Scientist: A tryptophan near the start of the target chain sits in the site this nanobody is modelled against. The target is an ASCH domain-containing protein from Bacillota.

The target sequence is: MKLWDAPFNSIKNGSKTIEMRLNDEKRSTIKVNDVIVFTNISTGDKIKTKVDNLYKYKTFEELYNNHDKISIGYKIDETASFEDMYNYYSKEDIDKYGVVGIEVRVI

The starting nanobody is: QLQLVESGGGLVQAGGSMRLSCAASRNIDRDDVGWHRQAPGKQRELVAKIIMTRTYYADSVKGRFTISRDNTKNTVYLQMNSLKVEDTAVYYCAAYNLKDDSLYWGQGTQVTVSS

This is the structural model for those sequences.
Amino acid sequence: MKLWDAPFNSIKNGSKTIEMRLNDEKRSTIKVNDVIVFTNISTGDKIKTKVDNLYKYKTFEELYNNHDKISIGYKIDETASFEDMYNYYSKEDIDKYGVVGIEVRVI
Amino acid sequence: QLQLVESGGGLVQAGGSMRLSCAASRNIDRDDVGWHRQAPGKQRELVAKIIMTRTYYADSVKGRFTISRDNTKNTVYLQMNSLKVEDTAVYYCAAYNLKDDSLYWGQGTQVTVSS
Repeated sequence: MKLWDAPFNSIKNGSKTIEMRLNDEKRSTIKVNDVIVFTNISTGDKIKTKVDNLYKYKTFEELYNNHDKISIGYKIDETASFEDMYNYYSKEDIDKYGVVGIEVRVI
Repeated sequence: QLQLVESGGGLVQAGGSMRLSCAASRNIDRDDVGWHRQAPGKQRELVAKIIMTRTYYADSVKGRFTISRDNTKNTVYLQMNSLKVEDTAVYYCAAYNLKDDSLYWGQGTQVTVSS
């Protein structure tokens, strides 16, 4: 999986622990204890992570309500809004697949 | 497939302005987009990006550079003002789609700032 420098570094330092995605066919195969390698888009650097938990919801609003904004990748000076995820996913796709918070830890 | 083609680079005097364009071969409305640069002998560095409608800038360019996009033209822009010799680099456009986990780079455009 690829990340921009800021979220990549946040996973690397442990402040961001939850990656948010659609629970589409590809993501629905992810299991606890799986290894996910993240690649920094800017540098090409890689980190190995282990999946500690999977949190499934019908909507990103539910996900945002159940997880701290820092853990899902927002900075302290940013306002978290579940509507930000509409920049990546249509409401139709969200309704069809639901969403998943993938809890990861650097190994 | 996505092709990104940068244009607008060239030679400019220090203190001058220049606008770079990055034309995409498809709609990029749902892509994260950004500009990177690479000076001779240095690592490629992020200059500016648009993530979830938010803009981000490297400290070295804040207040001087502005990233924008025109989704009707599938184009990303970098307006560069108050140019310095240190801004001399090859500038690359990038687009990343979170859903597909796909990353594409342009071939780059040279910007040369002379004193």

Numbering runs sequentially along each chain, with no antibody scheme. What surrounds that tryptophan?

Colleague: It is the target's W4, and the binder's D32, H36, K49, I51 and Y96 gather around it. The binder's loops also reach the target's K2 and I41 and a stretch from D84 to D93. Every structure and binding effect we discuss is computed, with nothing measured.

Scientist: What does D32E do, in the binder's CDR1?

Colleague: It is predicted to strengthen binding greatly. The aspartate lies against the target's W4 and Y88 and hydrogen bonds to both. Glutamate carries the same charge one carbon farther out and engages only W4. Elsewhere, the binder's Q43 now touches the target's T43 and bonds to D45, and the binder's R44 bonds to the backbone of the target's S42. Binder I51 leaves W4, and binder M52 leaves the target's D84 and Y88. The extra reach may let the nanobody settle into a better position. This mutant becomes the reference, the design that replacements are made in and compared with.

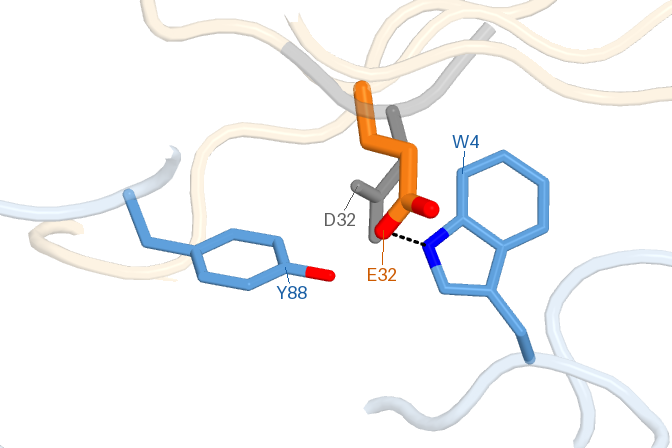
D32E beside target W4 and Y88, with the old side chain gray, the new one orange and target residues blue. Dashes in these pictures mark polar contacts in a single prediction; the text counts only contacts that most of the models share.

Scientist: With E32 in place, how does I51L in CDR2 fare?

Colleague: The prediction is weaker binding. In the reference, I51 rests against the target's N87 and Y88, and leucine does too, while the binder's D101 adds contact with the target's K2. These contacts don't explain the loss, though moving the side chain's branch point could alter the fit. I51 stays.

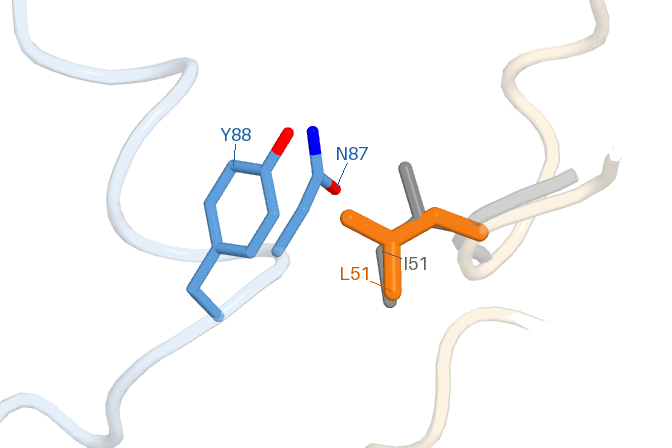
I51L with target N87 and Y88.

Scientist: And Y96Q, in CDR3?

Colleague: That replacement is predicted to weaken binding severely. The tyrosine hydrogen bonds to the backbone of the target's K2 and nestles among K2, W4 and I41. The mutant cannot be placed reliably on the target, so I can't describe its contacts. Glutamine can form hydrogen bonds but has no broad ring, which suggests that the aromatic surface helps hold this region together.

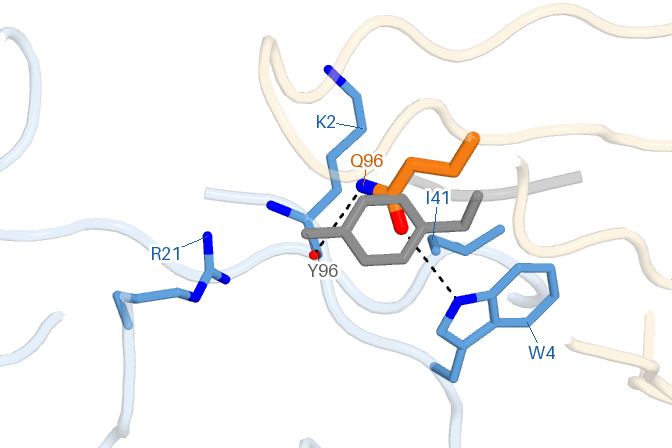
Y96Q among target K2, W4, R21 and I41.

Scientist: What happens with E32Q in the binder?

Colleague: Predicted binding weakens sharply. Glutamine keeps glutamate's hydrogen bond and contact with the target's W4, and even adds contact with Y88. The two side chains are nearly the same size, so I infer that the negative charge matters, although E32 has no salt bridge with the target to show why.

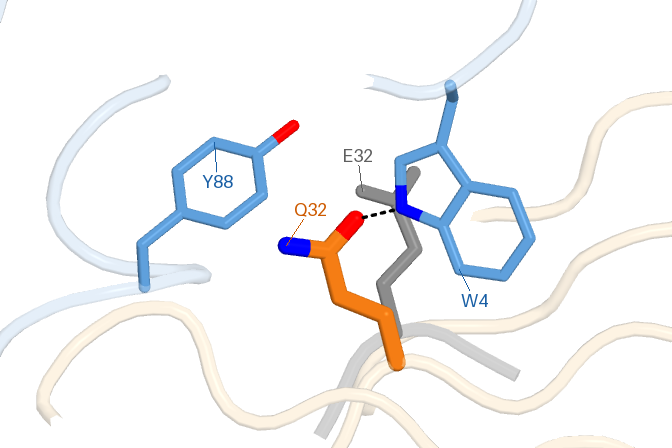
E32Q next to target W4 and Y88.

Scientist: How about a ring at that position, E32Y?

Colleague: It too is predicted to weaken binding by a wide margin. Tyrosine lies against the target's W4 and Y88, but its hydrogen bond goes to Y88, whereas glutamate's goes to W4. The binder's R30 also loses touch with the target's S90. Added aromatic contact apparently cannot stand in for a well-placed carboxylate.

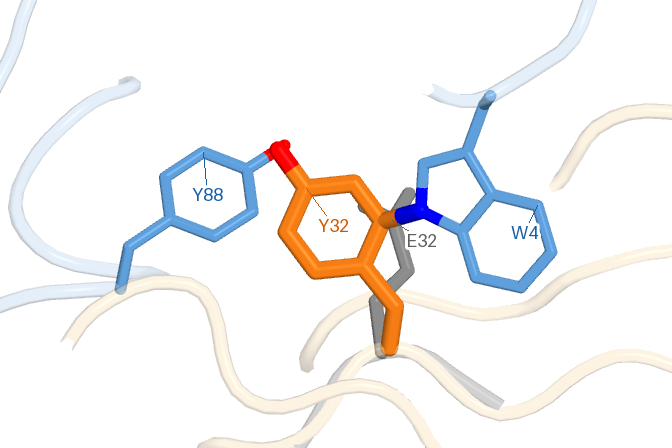
E32Y with target W4 and Y88.

Scientist: What does I51V give, back in CDR2?

Colleague: Valine is expected to weaken binding. It still meets the target's N87 and Y88, as isoleucine does, so again the contacts offer no explanation. Valine keeps the branching but is smaller, and leucine keeps the size but branches differently. Since both fall short, this spot may suit isoleucine's particular shape.

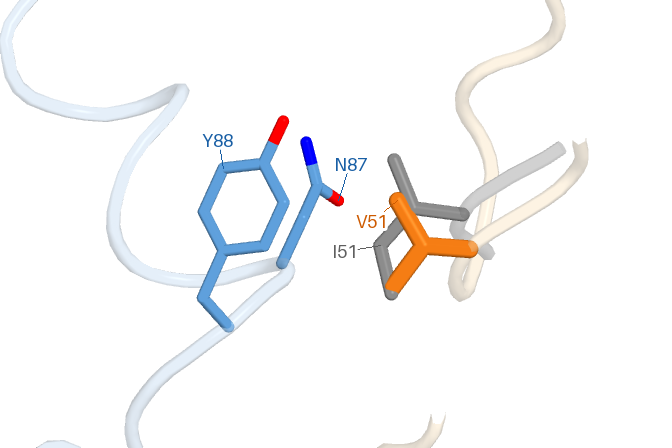
I51V alongside target N87 and Y88.

Scientist: What about R30N, in CDR1?

Colleague: Binding is predicted to weaken greatly. Arginine hydrogen bonds to the backbone of the target's Y86 and leans on S90, while asparagine makes no lasting contact with the target. The binder's K99 also comes away from the target's Y89, though binder D101 gains contact with target K2. Asparagine can donate a hydrogen bond, but is probably too short to deliver it here.

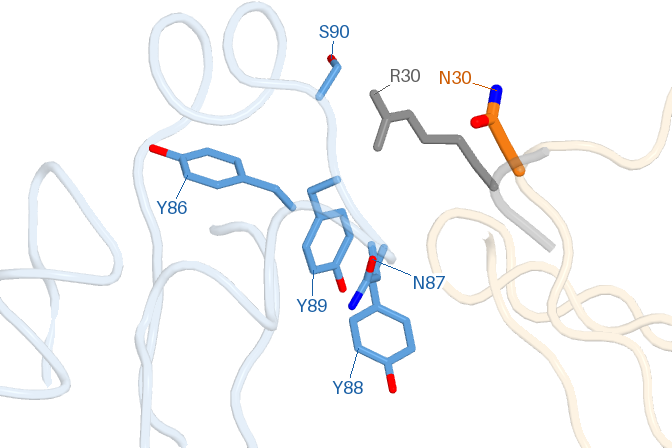
R30N and the target stretch from Y86 to S90.

Scientist: How does the CDR3 mutant L103Q compare with the reference?

Colleague: Its predicted binding is much weaker. Leucine sits against the target's K2 and I41. Glutamine stays on K2 but exchanges the nonpolar contact with I41 for a hydrogen bond to its backbone. The binder's W105 loses I41 as well, and binder D101 moves its salt bridge from the target's K2 to K26. The likely lesson is that I41 is better served by hydrophobic cover than by a polar partner.

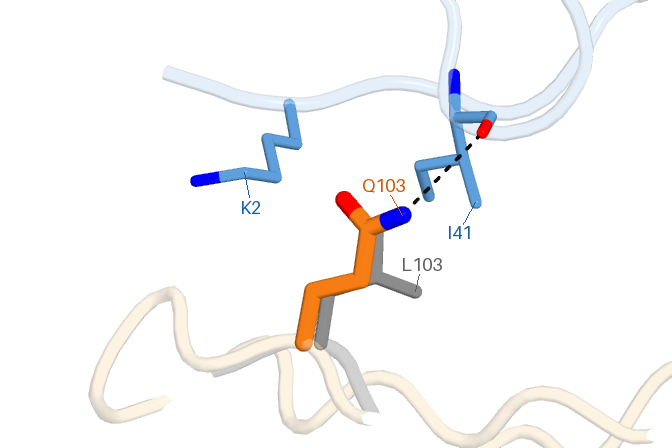
L103Q beside target K2 and I41.

Scientist: K99E reverses a charge in the same loop. What follows?

Colleague: A large weakening of predicted binding. Lysine forms a salt bridge with the target's D93, and glutamate puts a negative charge near that same acid. The backbone hydrogen bond to the target's R27 and the contact with Y89 both survive, and binder L98 gains a backbone bond to R27. Repulsion is the natural suspect, although the binder's R30 also loses its hold on the target's Y86 and S90.

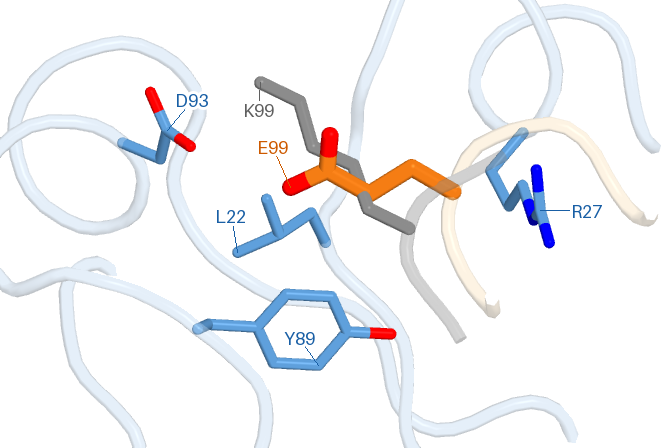
K99E with target L22, R27, Y89 and D93.

Scientist: And next door in the binder, L98Y?

Colleague: Predicted binding is essentially unchanged. Leucine touches the target's R21, Y88 and Y89. Tyrosine keeps the two rings, gives up R21, hydrogen bonds to the target's W4 and bonds through its backbone to R27. Elsewhere, binder D101 gains a salt bridge with target K26, while the binder's Q43 and K99 lose the target's D45 and Y89, respectively. The gains and losses may cancel, and the reference keeps L98.

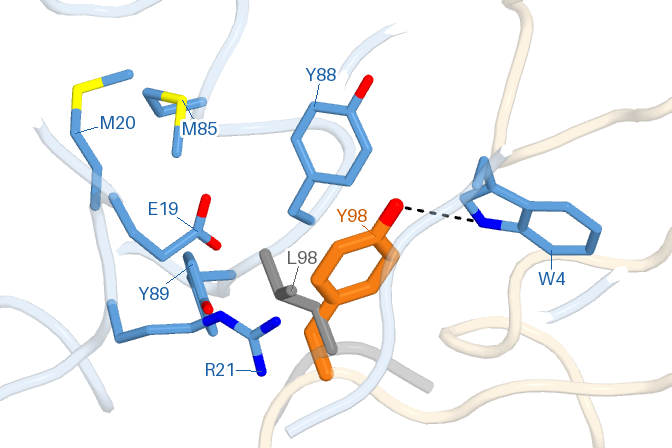
L98Y among target residues including W4, R21, Y88 and Y89.

Scientist: What is the effect of K49L, in CDR2?

Colleague: It is predicted to weaken binding substantially. Both side chains touch the target's W4, but the wider interface shifts. The binder's R30 gains contact with the target's N87 and Y88, and binder E32 bonds to Y88. Meanwhile the binder's Q43 and R44 lose their links to the target's T43, D45 and S42. Leucine looks like a natural partner for tryptophan, yet lysine's length or charge may matter to how the nanobody sits.

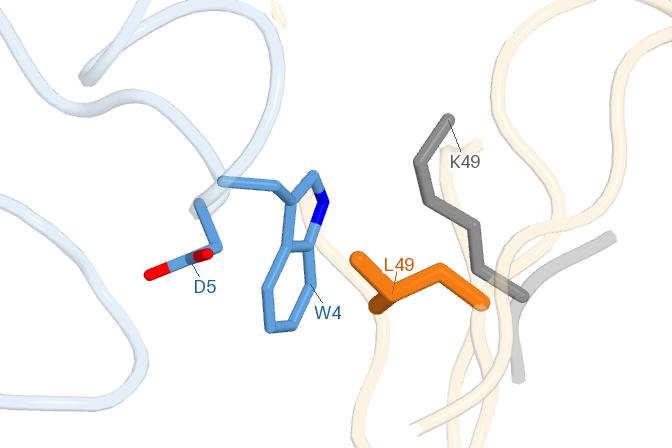
K49L near target W4 and D5.

Scientist: Staying in CDR2, what about M52Y?

Colleague: This mutant is computed to bind more weakly. Methionine and tyrosine both touch the target's N87 and nothing else changes, so the contacts leave the result unexplained. A bulky, rigid ring might fit there less easily than a flexible chain.

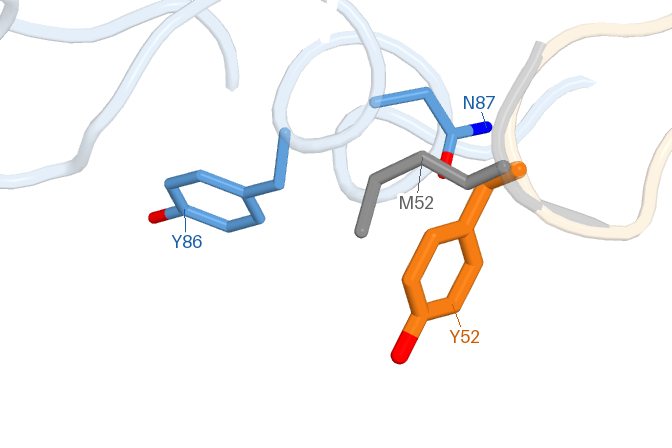
M52Y beside target Y86 and N87.

Scientist: How does L98A in CDR3 come out?

Colleague: It leaves predicted binding about where it is. Alanine still touches the target's Y88 and Y89, and a backbone hydrogen bond to R21 takes the place of leucine's contact there. Binder D101 gains contact with target K2, while the binder's Q43 and R44 lose their hydrogen bonds to the target. With both a large and a small replacement tolerated, size seems to matter little at this position. L98 remains.

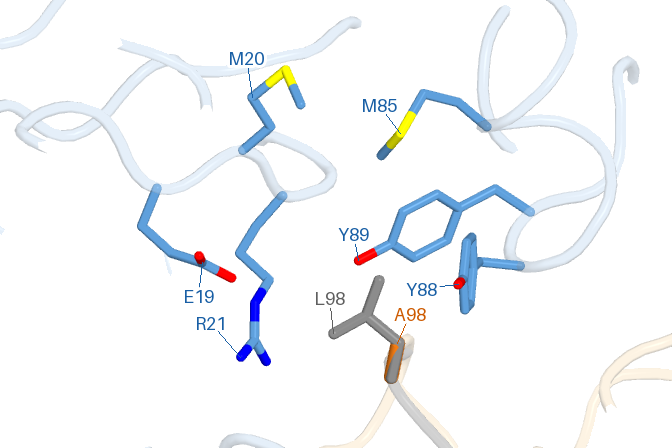
L98A among target residues including R21, Y88 and Y89.

Scientist: What does a hydrophobic replacement in CDR1, R30L, do?

Colleague: Leucine is predicted to weaken binding markedly. Arginine's links to the target's Y86 backbone and S90 disappear, and leucine finds no stable partner. As with asparagine, the binder's K99 loses the target's Y89. Leucine's side chain has neither the reach nor a hydrogen bond donor, which plausibly accounts for the result.

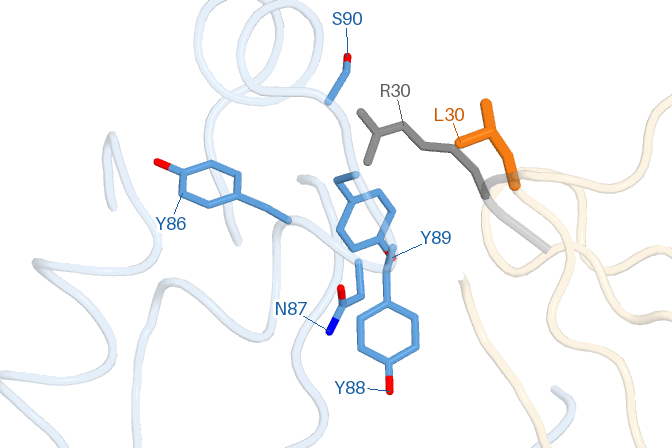
R30L with target residues Y86 through S90.

Scientist: And a small polar one there, R30S?

Colleague: Modelled binding again weakens greatly. Serine holds neither Y86 nor S90 on the target, and binder K99 once more leaves target Y89. A new contact between the binder's R54 and the target's N87 does not make up for it. Asparagine, leucine and serine together suggest that this position needs length and hydrogen bonding in the same side chain.

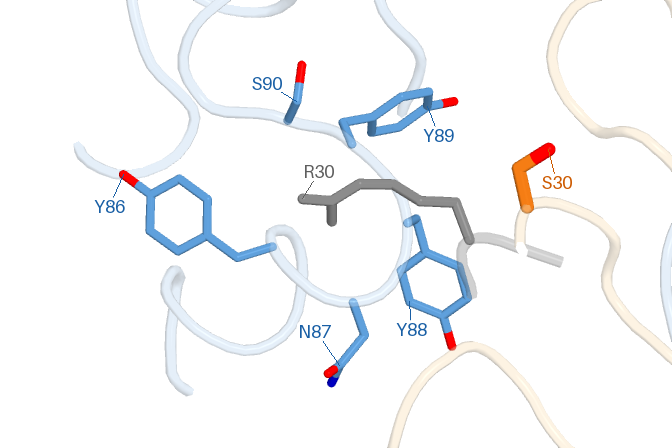
R30S shown with the target's Y86 to S90 segment.

Scientist: What comes of E32H in the binder?

Colleague: It is expected to weaken binding a great deal. Histidine keeps the hydrogen bond and contact with the target's W4 and adds Y88. However, binder R30 loses the target's Y86 and S90, and binder Y96 loses W4. The binder's R54 and D101 pick up the target's N87 and K26, respectively. A bond to W4 is evidently not enough, since aspartate, glutamine and histidine all make one. My inference is that this position favors a negative charge at glutamate's length.

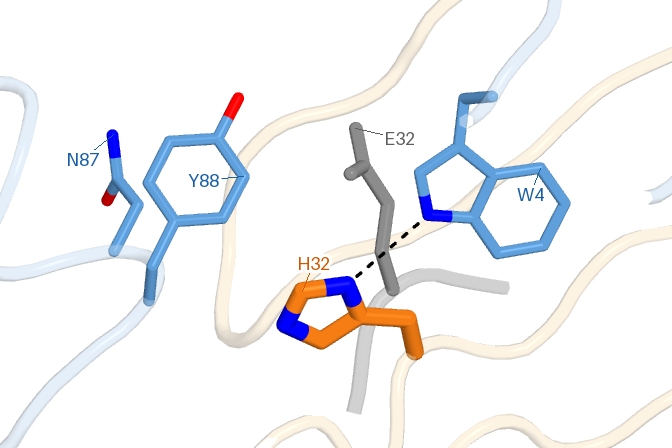
E32H with target W4, N87 and Y88.

Scientist: How does M52K in CDR2 fare?

Colleague: Lysine is predicted to strengthen binding. It touches the target's N87 just as methionine does, so no new contact accounts for the gain. It is flexible, unlike tyrosine, and its positive tip may suit a polar stretch of the target that includes D84, though it forms no salt bridge. This mutant, carrying D32E and M52K, is now the reference.

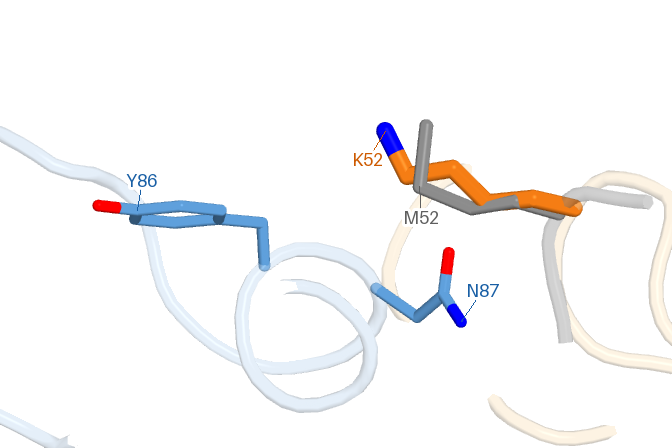
M52K next to target Y86 and N87.

Scientist: From that reference, what does the binder's K49Y do?

Colleague: Predicted binding becomes far weaker. Tyrosine touches the target's W4, as lysine does, and the binder's E32 and L46 gain the target's Y88 and D5, respectively. But binder D101 loses its contact with the target's M1, along with a backbone hydrogen bond and its salt bridge to K2, and pairs with the target's K26 instead. A ring beside W4 may disturb the way CDR3 meets the start of the target chain.

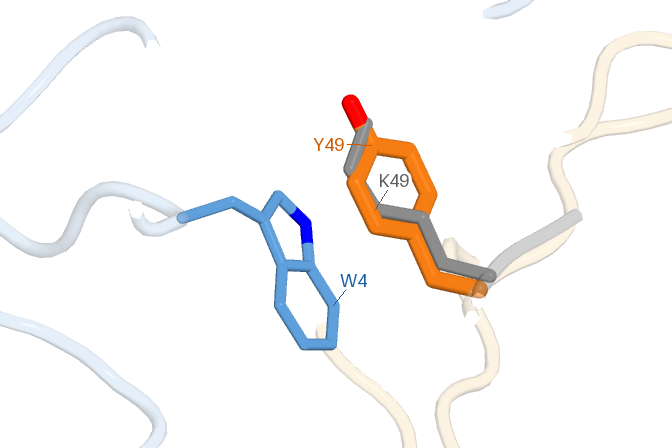
K49Y beside target W4.

Scientist: And K49M at the same position?

Colleague: That replacement is predicted to weaken binding, though less drastically. Methionine keeps lysine's contact with the target's W4, and the same new contacts appear as with tyrosine. Binder Y96 loses W4, and binder D101 loses the target's M1 and a backbone bond to K2, but retains the K2 salt bridge. Methionine resembles lysine in shape more than leucine or tyrosine does, so both a flexible chain and a positive charge may count. K49 stays.

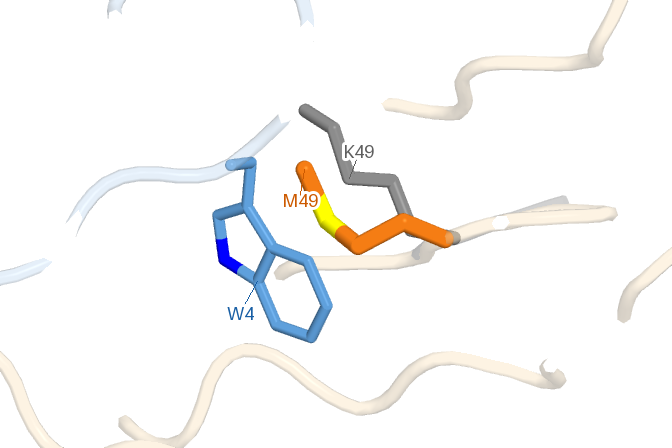
K49M with target W4.

Scientist: Which design is best overall?

Colleague: The one with D32E and M52K. Together they are predicted to strengthen binding greatly over the starting nanobody, and the interface is modelled with confidence.

Its sequence is: QLQLVESGGGLVQAGGSMRLSCAASRNIDRDEVGWHRQAPGKQRELVAKIIKTRTYYADSVKGRFTISRDNTKNTVYLQMNSLKVEDTAVYYCAAYNLKDDSLYWGQGTQVTVSS

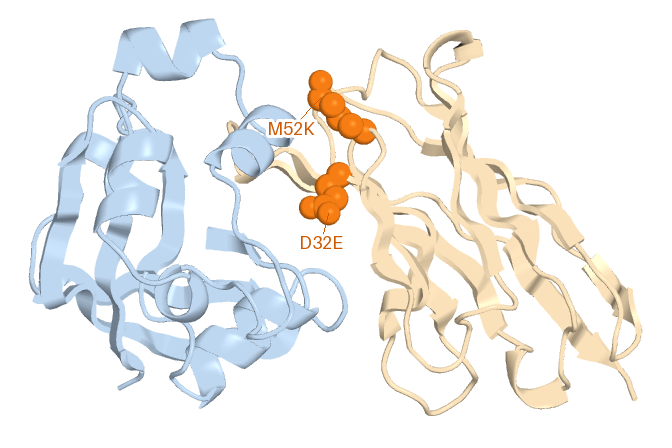
The whole final complex, with the target pale blue, the binder pale orange and the changed side chains E32 and K52 as orange spheres.

Scientist: So what does this target want from a binder?

Colleague: Around the target's W4, K2 and I41, the predictions favor a binder with glutamate at 32, lysine at 49, the tyrosine ring at 96 and a hydrophobic leucine at 103. Along the target's Y86 to D93 stretch, they favor a long arginine at binder position 30 to reach the backbone, isoleucine at 51, lysine at 52, and a positive side chain at 99 facing D93. Binder position 98 accepts small and large residues. The binder's H36, R54 and D101 also make polar contacts, but no replacement tests them.

The predictions argue against shortening 30, shortening or neutralizing 32, putting an acid at 99, using glutamine at 96 or 103, adding a ring at 52, or making 49 hydrophobic. They also caution against judging a replacement by its own contacts, since several keep or add partners while predicted binding weakens.